# Shaping a nanobody against Cryobacterium inorganic pyrophosphatase

Our target is inorganic pyrophosphatase from Cryobacterium: MTILDVTVEIPRGSRNKYSVDHLTGRIRLDRTLLTEMVYPADSGFIENTLGRDGEPLNALVLLEEPTYPGVGISVRPVGVFRMQNEHGPEVKLICVPVADPRWEHVTEITDVAEYTRDGIRHFFEHYKDLEPGRFVIVEGFGERLEAERLVSTAMHAYRSHDSYEN

Our starting nanobody, numbered sequentially along its chain: EVQLVESGGGLVQPGGSLRLSCAASGRTFRLYSMGWFRQAPGQEREFVALISRNGAYTDYSDSAKGRFTISRDNAKNTVYLQMNSLKPEDTGVYFCAARLRKDSDDYYWGQGTQVTVSS

In silico complex, binder last:
């Protein structure tokens, strides 16, 4: 079972986009969305990972109750959400909490309710519609095995990079 | 705190070239995507180019594509903008920027360096 440590940046229900400044650890208000839409899940990054752009992998955490910016949570991946934006390809790992029995039955992306998947797709496709020069083209959802492979690669990249710099 | 210092600006004739440099603080340089923005008098600051933390991905405004090249040297804590085939409309103050997080509007800014393209 792959267990990940996610630092939440943006809680479900927020119109505010928060970001962690990785130098200082401070949570900053990046911007407020120009639409009436709100984040459909807690959004953050996966600790100890390096993606292909050198930034941590992003995650969406499915929770019964939203958390707060800066909260760390132990999760397991169940799928991946792929999209394109004005700066190129983007992935988000779809995760569930390890310690919440209400999510024990969700092990694969197809176990996530269609309504929830549709809400994620709709939000990311449209949340930047009113922001000049910004866009998202949704590619869709991938399976848990694909998510685990992405994480394994990104954790290996992190360990190799951190070891090399020391 | 990130401190960014630009250099390499100046006066150049149309069709000419300039190479801008931006020196940044030590280990903090690798934590940020880096970019260049420009601002002409009376206008909004506009995006020119961006390079990912590790240099693997770059992005350019339509006006910069094919003429400008962003690069970075993490060992020297420096980001560059090579500007070729300069035009009068490229005139402005060029700012180095460090993006705090991907897909973010939150940046640390340099002081700017003037580029003037004129006969």
């Amino acid at each position: 079972m792959t267990i990940l440590d996610v630092t939440v940046e943006i809680p479900r229900g927020s119109r505010n986009k928060y970001s962690v400044d990785h130098l200082t650890g401070r949570i900053r208000l990046d911007r407020t969305l120009l639409t009436e839409m709100v984040y459909p899940a807690d959004s953050g990054f996966i600790e100890n990972t390096l993606g292909r752009d050198g930034e941590p992998l992003n995650a969406l955490v499915l929770l019964e109750e939203p958390t707060y910016p800066g909260v760390g949570i132990s999760v397991r991946p169940v799928g991946v959400f792929r999209m394109q934006n004005e700066h190129g390809p983007e992935v988000k790992l779809i995760c569930v909490p390890v310690a919440d029995p209400r999510w024990e039955h969700v092990t694969e992306i197809t176990d996530v309710a269609e309504y929830t998947r549709d809400g994620i797709r709709h939000f990311f496709e449209h949340y930047k519609d009113l922001e000049p020069g910004r866009f998202v083209i949704v590619e869709g959802f991938g399976e848990r095995l694909e998510a685990e492979r992405l994480v394994s690669t990104a954790m290996h990249a992190y360990r190799s990079h951190d070891s090399y710099e020391n | 705190e990130v401190q960014l210092v630009e250099s390499g600006g100046g006066l150049v004739q149309p069709g000419g070239s300039l190479r801008l440099s931006c020196a940044a603080s030590g280990r903090t340089f690798r934590l940020y995507s880096m970019g260049w923005f420009r601002q002409a008098p009376g206008q909004e600051r506009e995006f020119v180019a961006l390079i990912s933390r590790n240099g693997a991905y770059t992005d350019y405004s339509d006006s910069a594509k094919g003429r400008f090249t962003i690069s970075r040297d993490n060992a020297k804590n420096t980001v560059y903008l090579q500007m070729n085939s300069l035009k009068p409309e490229d005139t402005g103050v060029y700012f180095c920027a460090a993006r705090l997080r991907k897909d973010s509007d939150d940046y640390y800014w340099g002081q700017g360096t003037q580029v003037t393209v004129s006969s």

Every structure and binding effect here is predicted from modelled interfaces, and none is measured.

## CDR3 and CDR2 at a charged surface

Round one makes two CDR3 substitutions, Arg99Lys and Asp106Glu. Arg99 grazes target His87, while Asp106 forms a salt bridge with target Arg28 and a backbone hydrogen bond to target Asp30. The predicted effect is negative. Although both charges survive, the model cannot place the nanobody reliably, and the start remains our parent sequence.

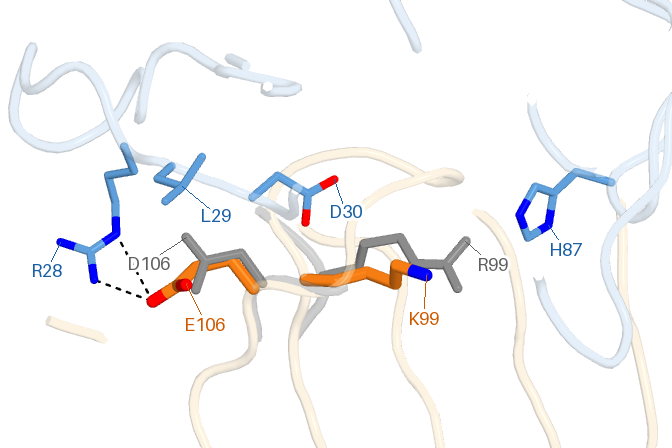
Asp106Glu and Arg99Lys near target Arg28, Asp30 and His87, with old side chains gray, new ones orange and target residues blue. In every panel, a dashed line is a polar contact in that particular model; the text goes by what most predictions agree on, which may be fewer bonds.

Round two pairs Tyr57Phe in CDR2 with Lys102Arg in CDR3. Tyr57 rests against target Arg52 and Asp53, hydrogen-bonding to the former. Lys102 salt-bridges target Asp53 and contacts target Glu55. This variant is predicted to bind better and becomes the parent sequence. Phe57 keeps the packing, while Arg102 keeps the bridge and adds hydrogen bonds to the target's Asn58 and the backbone of its Glu55 and Pro56. Arginine's extra donors plausibly help, though we cannot separate the two substitutions.

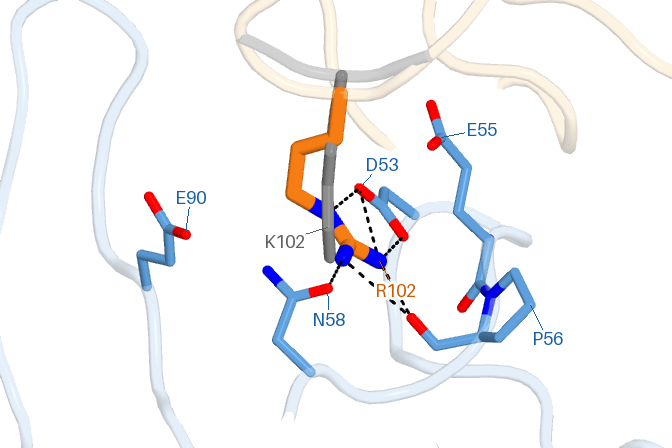
Lys102Arg among target Asp53, Glu55, Pro56 and Asn58.

Round three combines Phe57Tyr and Arg102Lys, reversing that pair beside target Asp53, with Arg99Lys, where arginine brushes target Glu55 and His87. The combination is predicted to be deleterious. Lys102 lacks the extra hydrogen bonds, Tyr57 shifts to target His87, and Lys99 finds no lasting partner. Losing those bonds may be part of the cost.

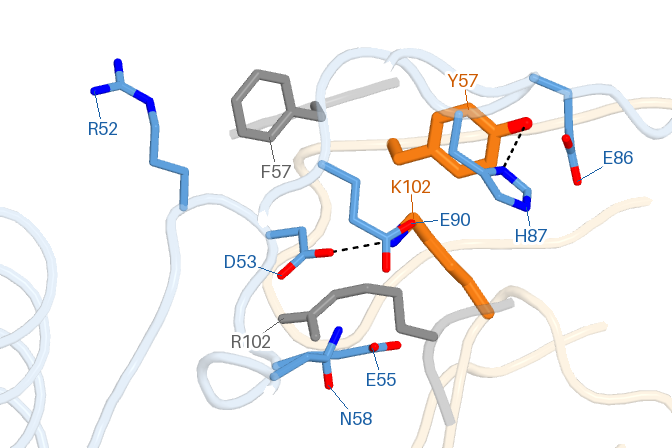
Arg102Lys and Phe57Tyr with target Arg52, Asp53, Glu55 and His87.

Round four tries Arg101Leu and Asp106Glu in CDR3. Arg101 bridges to the target's Glu9 and Glu55 and hydrogen-bonds to its Asn58; Asp106 pairs with target Arg28. Predicted binding is far worse, and no dependable complex emerges. Leucine probably leaves the two glutamates without a partner, but Asp106Glu may contribute too.

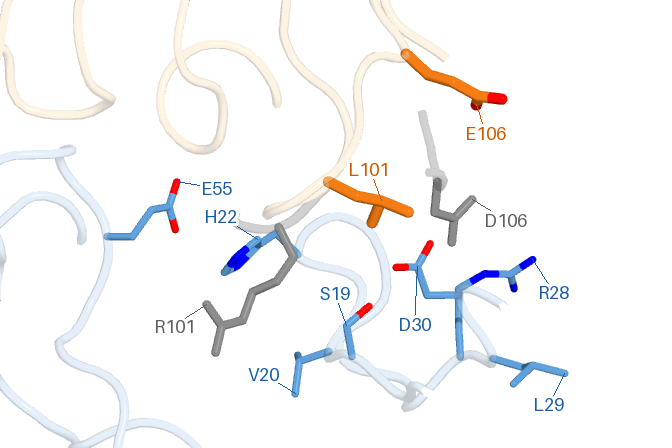
Arg101Leu and Asp106Glu near target Ser19, Arg28, Asp30 and Glu55.

Round five moves to CDR2 with Ser52Asn and Phe57Tyr. Both old residues lie against target Asp53, and Phe57 also meets target Arg52. By the model, this variant is less likely to bind. Asn52 gains a hydrogen bond to the backbone of target Asp53, but the nanobody's Arg53 and Asn54 lose theirs, and Tyr57 merely skims target Glu86 and His87. The loop seems to sit less snugly.

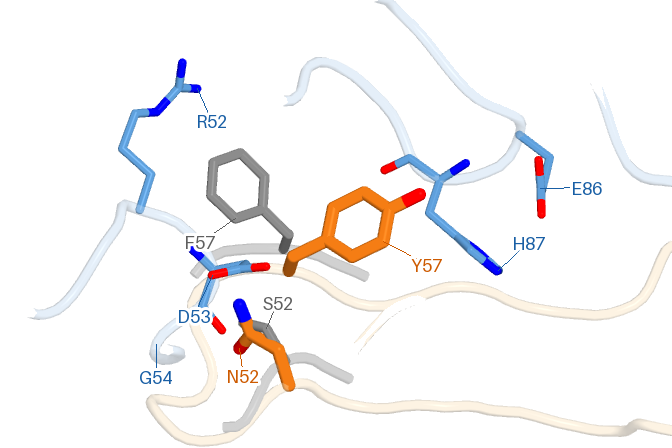
Phe57Tyr and Ser52Asn beside target Arg52, Asp53, Glu86 and His87.

## CDR1 and the middle of CDR3

Round six brings Leu31Asn in CDR1 and Asp103Glu in CDR3. Leu31 touches target Leu23. Asp103 salt-bridges target Arg31 and Lys128 and hydrogen-bonds to target Lys17 and Tyr127. The predicted effect is strongly negative. Without a trustworthy structure, we can only suspect a lost hydrophobic contact, or an acid too long for its network.

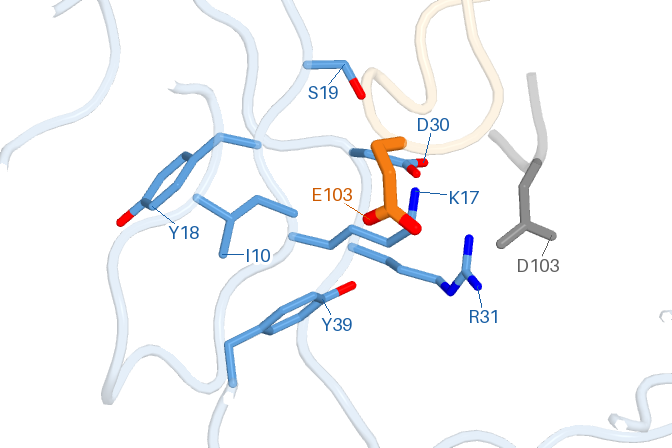
Asp103Glu laid onto the parent sequence's pose, near target Lys17, Asp30 and Arg31.

Round seven tests Leu31Ile and Leu100Glu. Leu31 sits against target Leu23, and Leu100 against target Asp21 and Arg28. This pair is predicted to be highly deleterious. Its placement is uncertain, but the glutamate may be repelled by target Asp21, and isoleucine's branching may alter the packing.

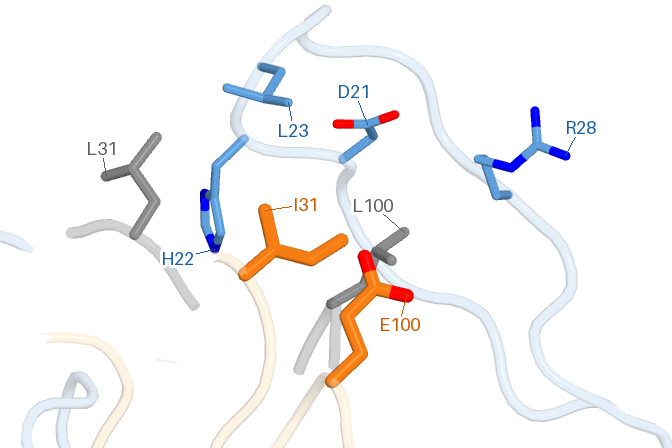
Leu100Glu and Leu31Ile with target Asp21, Leu23 and Arg28.

Round eight makes Arg102Trp and Asp105Ser. Arg102 holds its network around target Asp53 and Glu55. Asp105 bridges to target Arg31 and Arg134, while lying near the like charge of target Asp30. The model finds binding much less likely and settles on no clear arrangement. Neither replacement can form salt bridges, and tryptophan may be too bulky here.

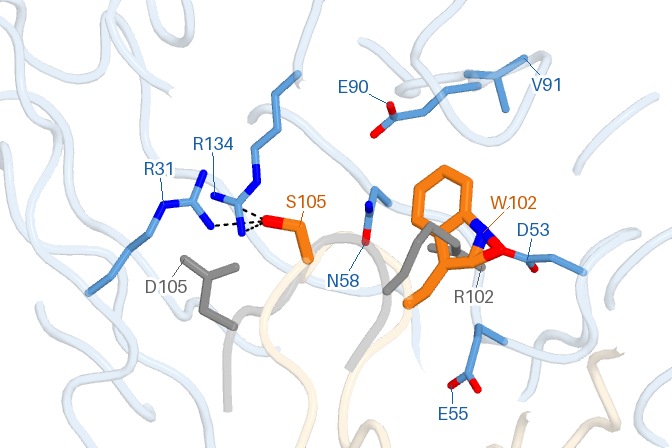
Arg102Trp and Asp105Ser near target Arg31, Asp53, Glu55 and Arg134.

## The CDR2 turn and the neighbouring loops

Round nine joins Ser52Gly to Arg102Lys, at two positions that contact target Asp53. The variant is predicted to bind far worse, and its geometry is unresolved. Lysine was compatible with the starting interface, so added flexibility from glycine may compound the loss of arginine's hydrogen bonds.

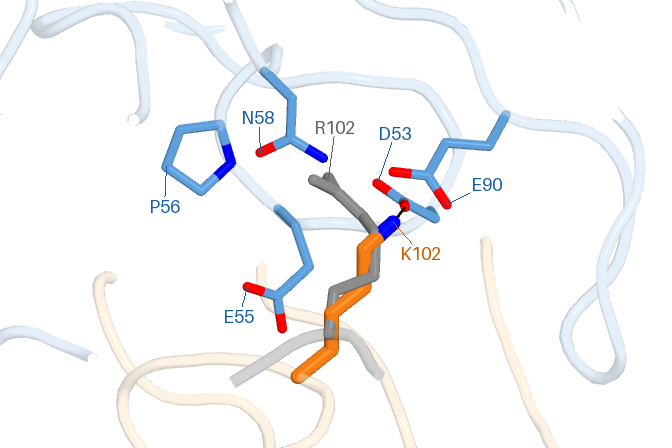
Arg102Lys beside target Asp53, Glu55, Pro56 and Asn58.

Round ten introduces Ser52Arg and Arg53Ser in CDR2, plus Tyr108His in CDR3. Ser52 touches target Asp53, Arg53 follows the target from Asp53 to Glu55, and Tyr108 hydrogen-bonds to target Asp21. The predicted effect is negative. His108 keeps that bond, and the new arginine still touches target Asp53, but nanobody positions 53 and 54 lose their backbone bonds to it. As in round five, that pairing appears to matter.

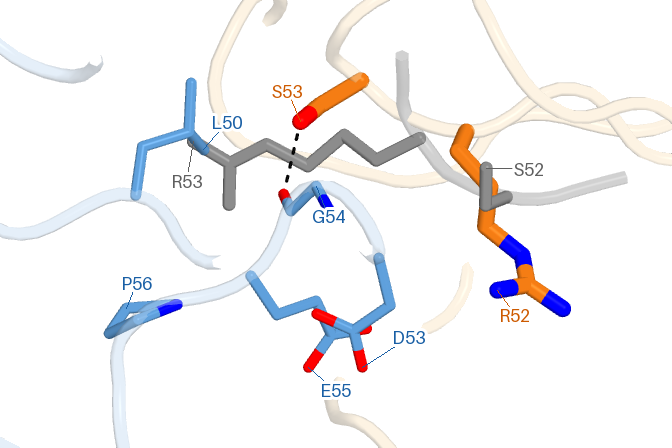
Arg53Ser and Ser52Arg against target Asp53, Gly54 and Glu55.

Round eleven tries Arg30Lys in CDR1 and Leu100Asp in CDR3. Arg30 pairs with target Glu165, and Leu100 leans on target Asp21 and Arg28. Binding becomes much less likely, by the model. We have no reliable contacts to inspect, but this again suggests that an acid is unwelcome beside target Asp21.

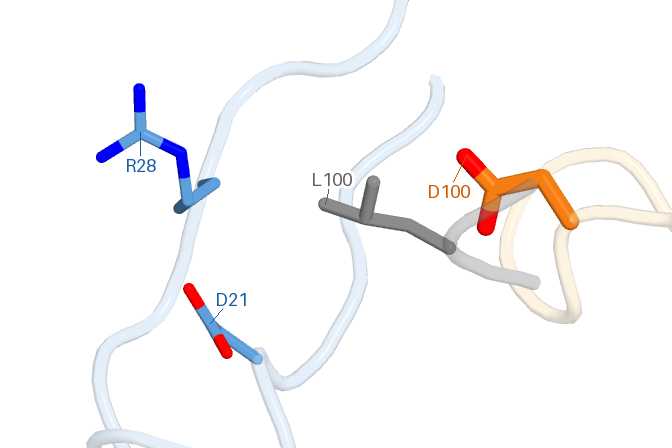
Leu100Asp with target Asp21 and Arg28.

Round twelve combines Arg53Tyr with Ser104Asn. Arg53 lies along target Gly54 and Glu55, while Ser104, in CDR3, hydrogen-bonds to target Asp30. Together they are predicted to be strongly deleterious. The model offers no convincing complex, so contacts cannot tell us why.

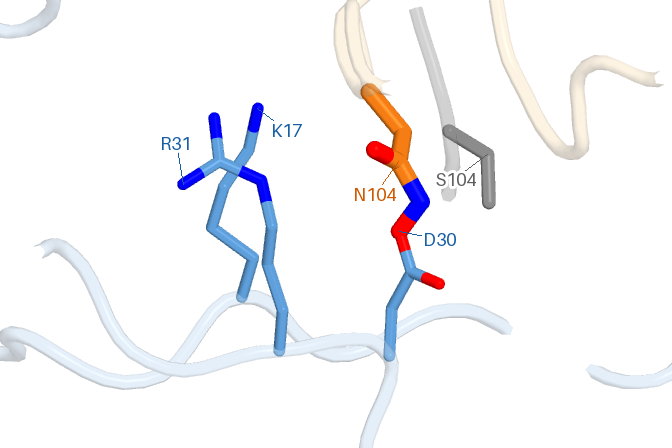
Ser104Asn near target Lys17, Asp30 and Arg31.

## CDR3 beside target Asp30, and the other loops

Round thirteen makes Asp105Asn and Asp106Pro. Asp105 bridges to target Arg31 and Arg134 close to target Asp30, and Asp106 bridges to target Arg28. The predicted effect is positive, giving us a new parent sequence. Asn105 retains the backbone bond to target Asp30 and hydrogen-bonds to target Arg134, while Pro106 has no persistent contact. Relief of charge repulsion, a stiffer loop, or both may outweigh the lost salt bridges.

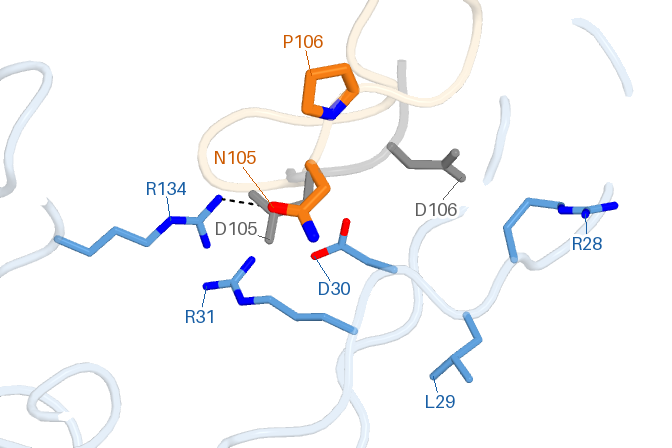
Asp105Asn and Asp106Pro with target Arg28, Asp30, Arg31 and Arg134.

Round fourteen spans all three loops with Arg30Gly, Arg53His and Arg99Ser. Arg30 now has no stable partner, Arg53 follows target Asp53 to Glu55, and Arg99 only brushes target His87. The trio is predicted to be beneficial, and we carry it forward. His53 preserves the backbone bond and packing, Gly30 grazes target Gly54, and Ser99 makes no lasting contact. Elsewhere, Phe57 gains packing against target Pro89. Shedding long side chains that lack salt bridges to the target may help the loops settle, though the contacts single out no cause.

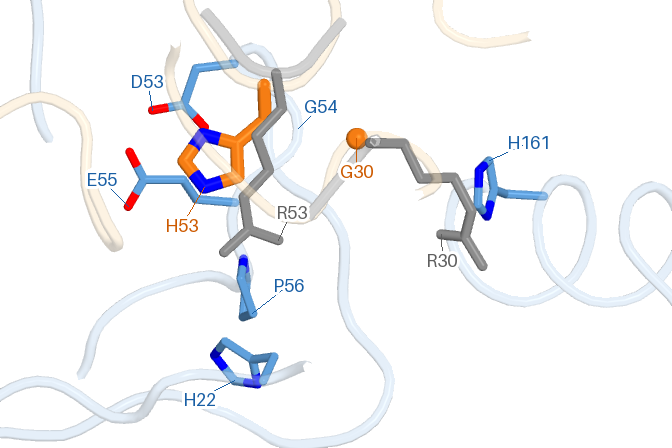
Arg53His and Arg30Gly near target Asp53, Gly54, Glu55 and His161.

Round fifteen tests Ser104Lys and Asn105His. Ser104 now lightly touches target Ser19, Asp30, Arg31 and Arg134, and Asn105 bonds to target Asp30 and Arg134. Predicted binding is much worse. No arrangement is credible, but larger side chains may crowd this spot, and lysine brings positive charge near the target's arginines.

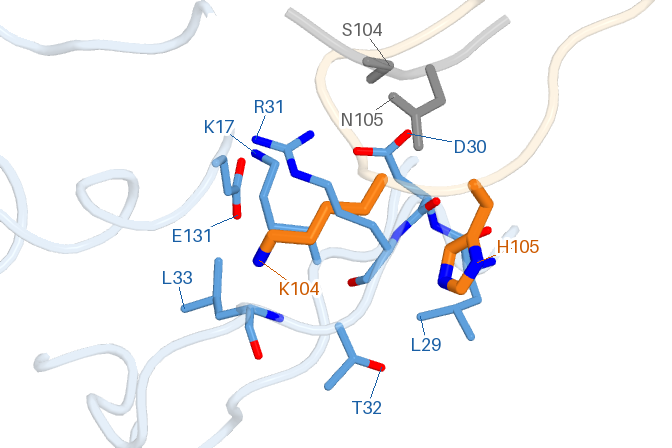
Asn105His and Ser104Lys laid onto the parent sequence's pose, near target Lys17, Asp30 and Arg31.

Round sixteen pairs Asn54Thr in CDR2 with Asn105Phe. Asn54 bonds to the backbone of target Arg52 and Asp53 and touches target Gly54; Asn105 bonds to target Asp30 and Arg134. The predicted effect is strongly negative. Thr54 keeps its hydrogen bonds but loses touch with target Gly54. Phe105 trades the bond to target Arg134 for packing against target Arg31 and Arg134. A ring may suit this polar patch poorly, although these modest changes hardly explain so large a drop.

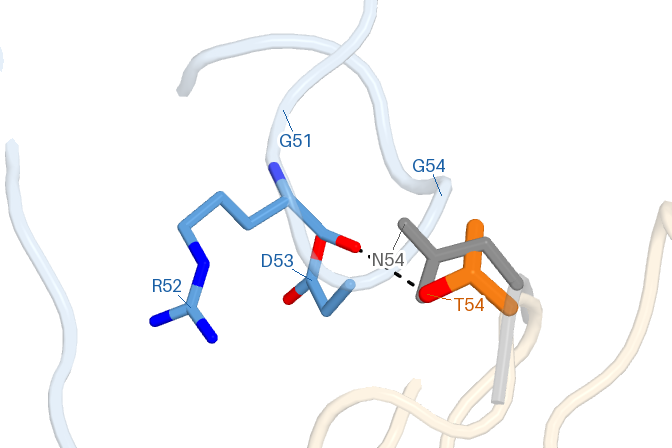
Asn54Thr beside target Arg52, Asp53 and Gly54.

## The whole interface

Our best design comes from round fourteen and is predicted to bind far better than the start, with a confidently modelled interface. It carries Arg30Gly, Arg53His, Tyr57Phe, Arg99Ser, Lys102Arg, Asp105Asn and Asp106Pro.

Its sequence is: EVQLVESGGGLVQPGGSLRLSCAASGRTFGLYSMGWFRQAPGQEREFVALISHNGAFTDYSDSAKGRFTISRDNAKNTVYLQMNSLKPEDTGVYFCAASLRRDSNPYYWGQGTQVTVSS

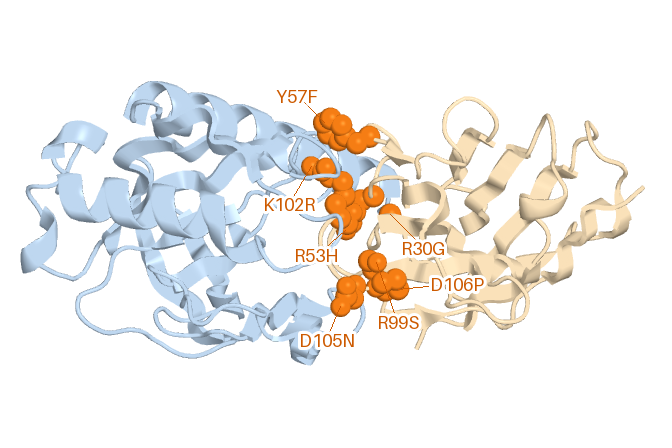
The final complex, with the target pale blue, the nanobody pale orange and side chains that differ from the start as orange spheres.

So what does this target want? Substitutions always come in groups here, so preferences at single positions remain inferences. In CDR3, the predictions favor arginines at 101 and 102, facing target Glu9 and Asp53, and aspartate at 103, facing target Lys17. They also favor leucine at 100, a small serine at 104, and neutral asparagine at 105 together with proline at 106.

In CDR2, they favor serine at 52, histidine and asparagine at 53 and 54 with their backbones bonded to target Asp53, and phenylalanine packing at 57. Leu31 covers target Leu23, while Tyr32 and Tyr108 hydrogen-bond to target Asp21. Nanobody positions 30 and 99 appear to need no charge.

The predictions argue against acids at 100, bulk at 104 and 105, hydrophobic replacements for the central arginines, and changes that loosen CDR2's backbone pairing with the target.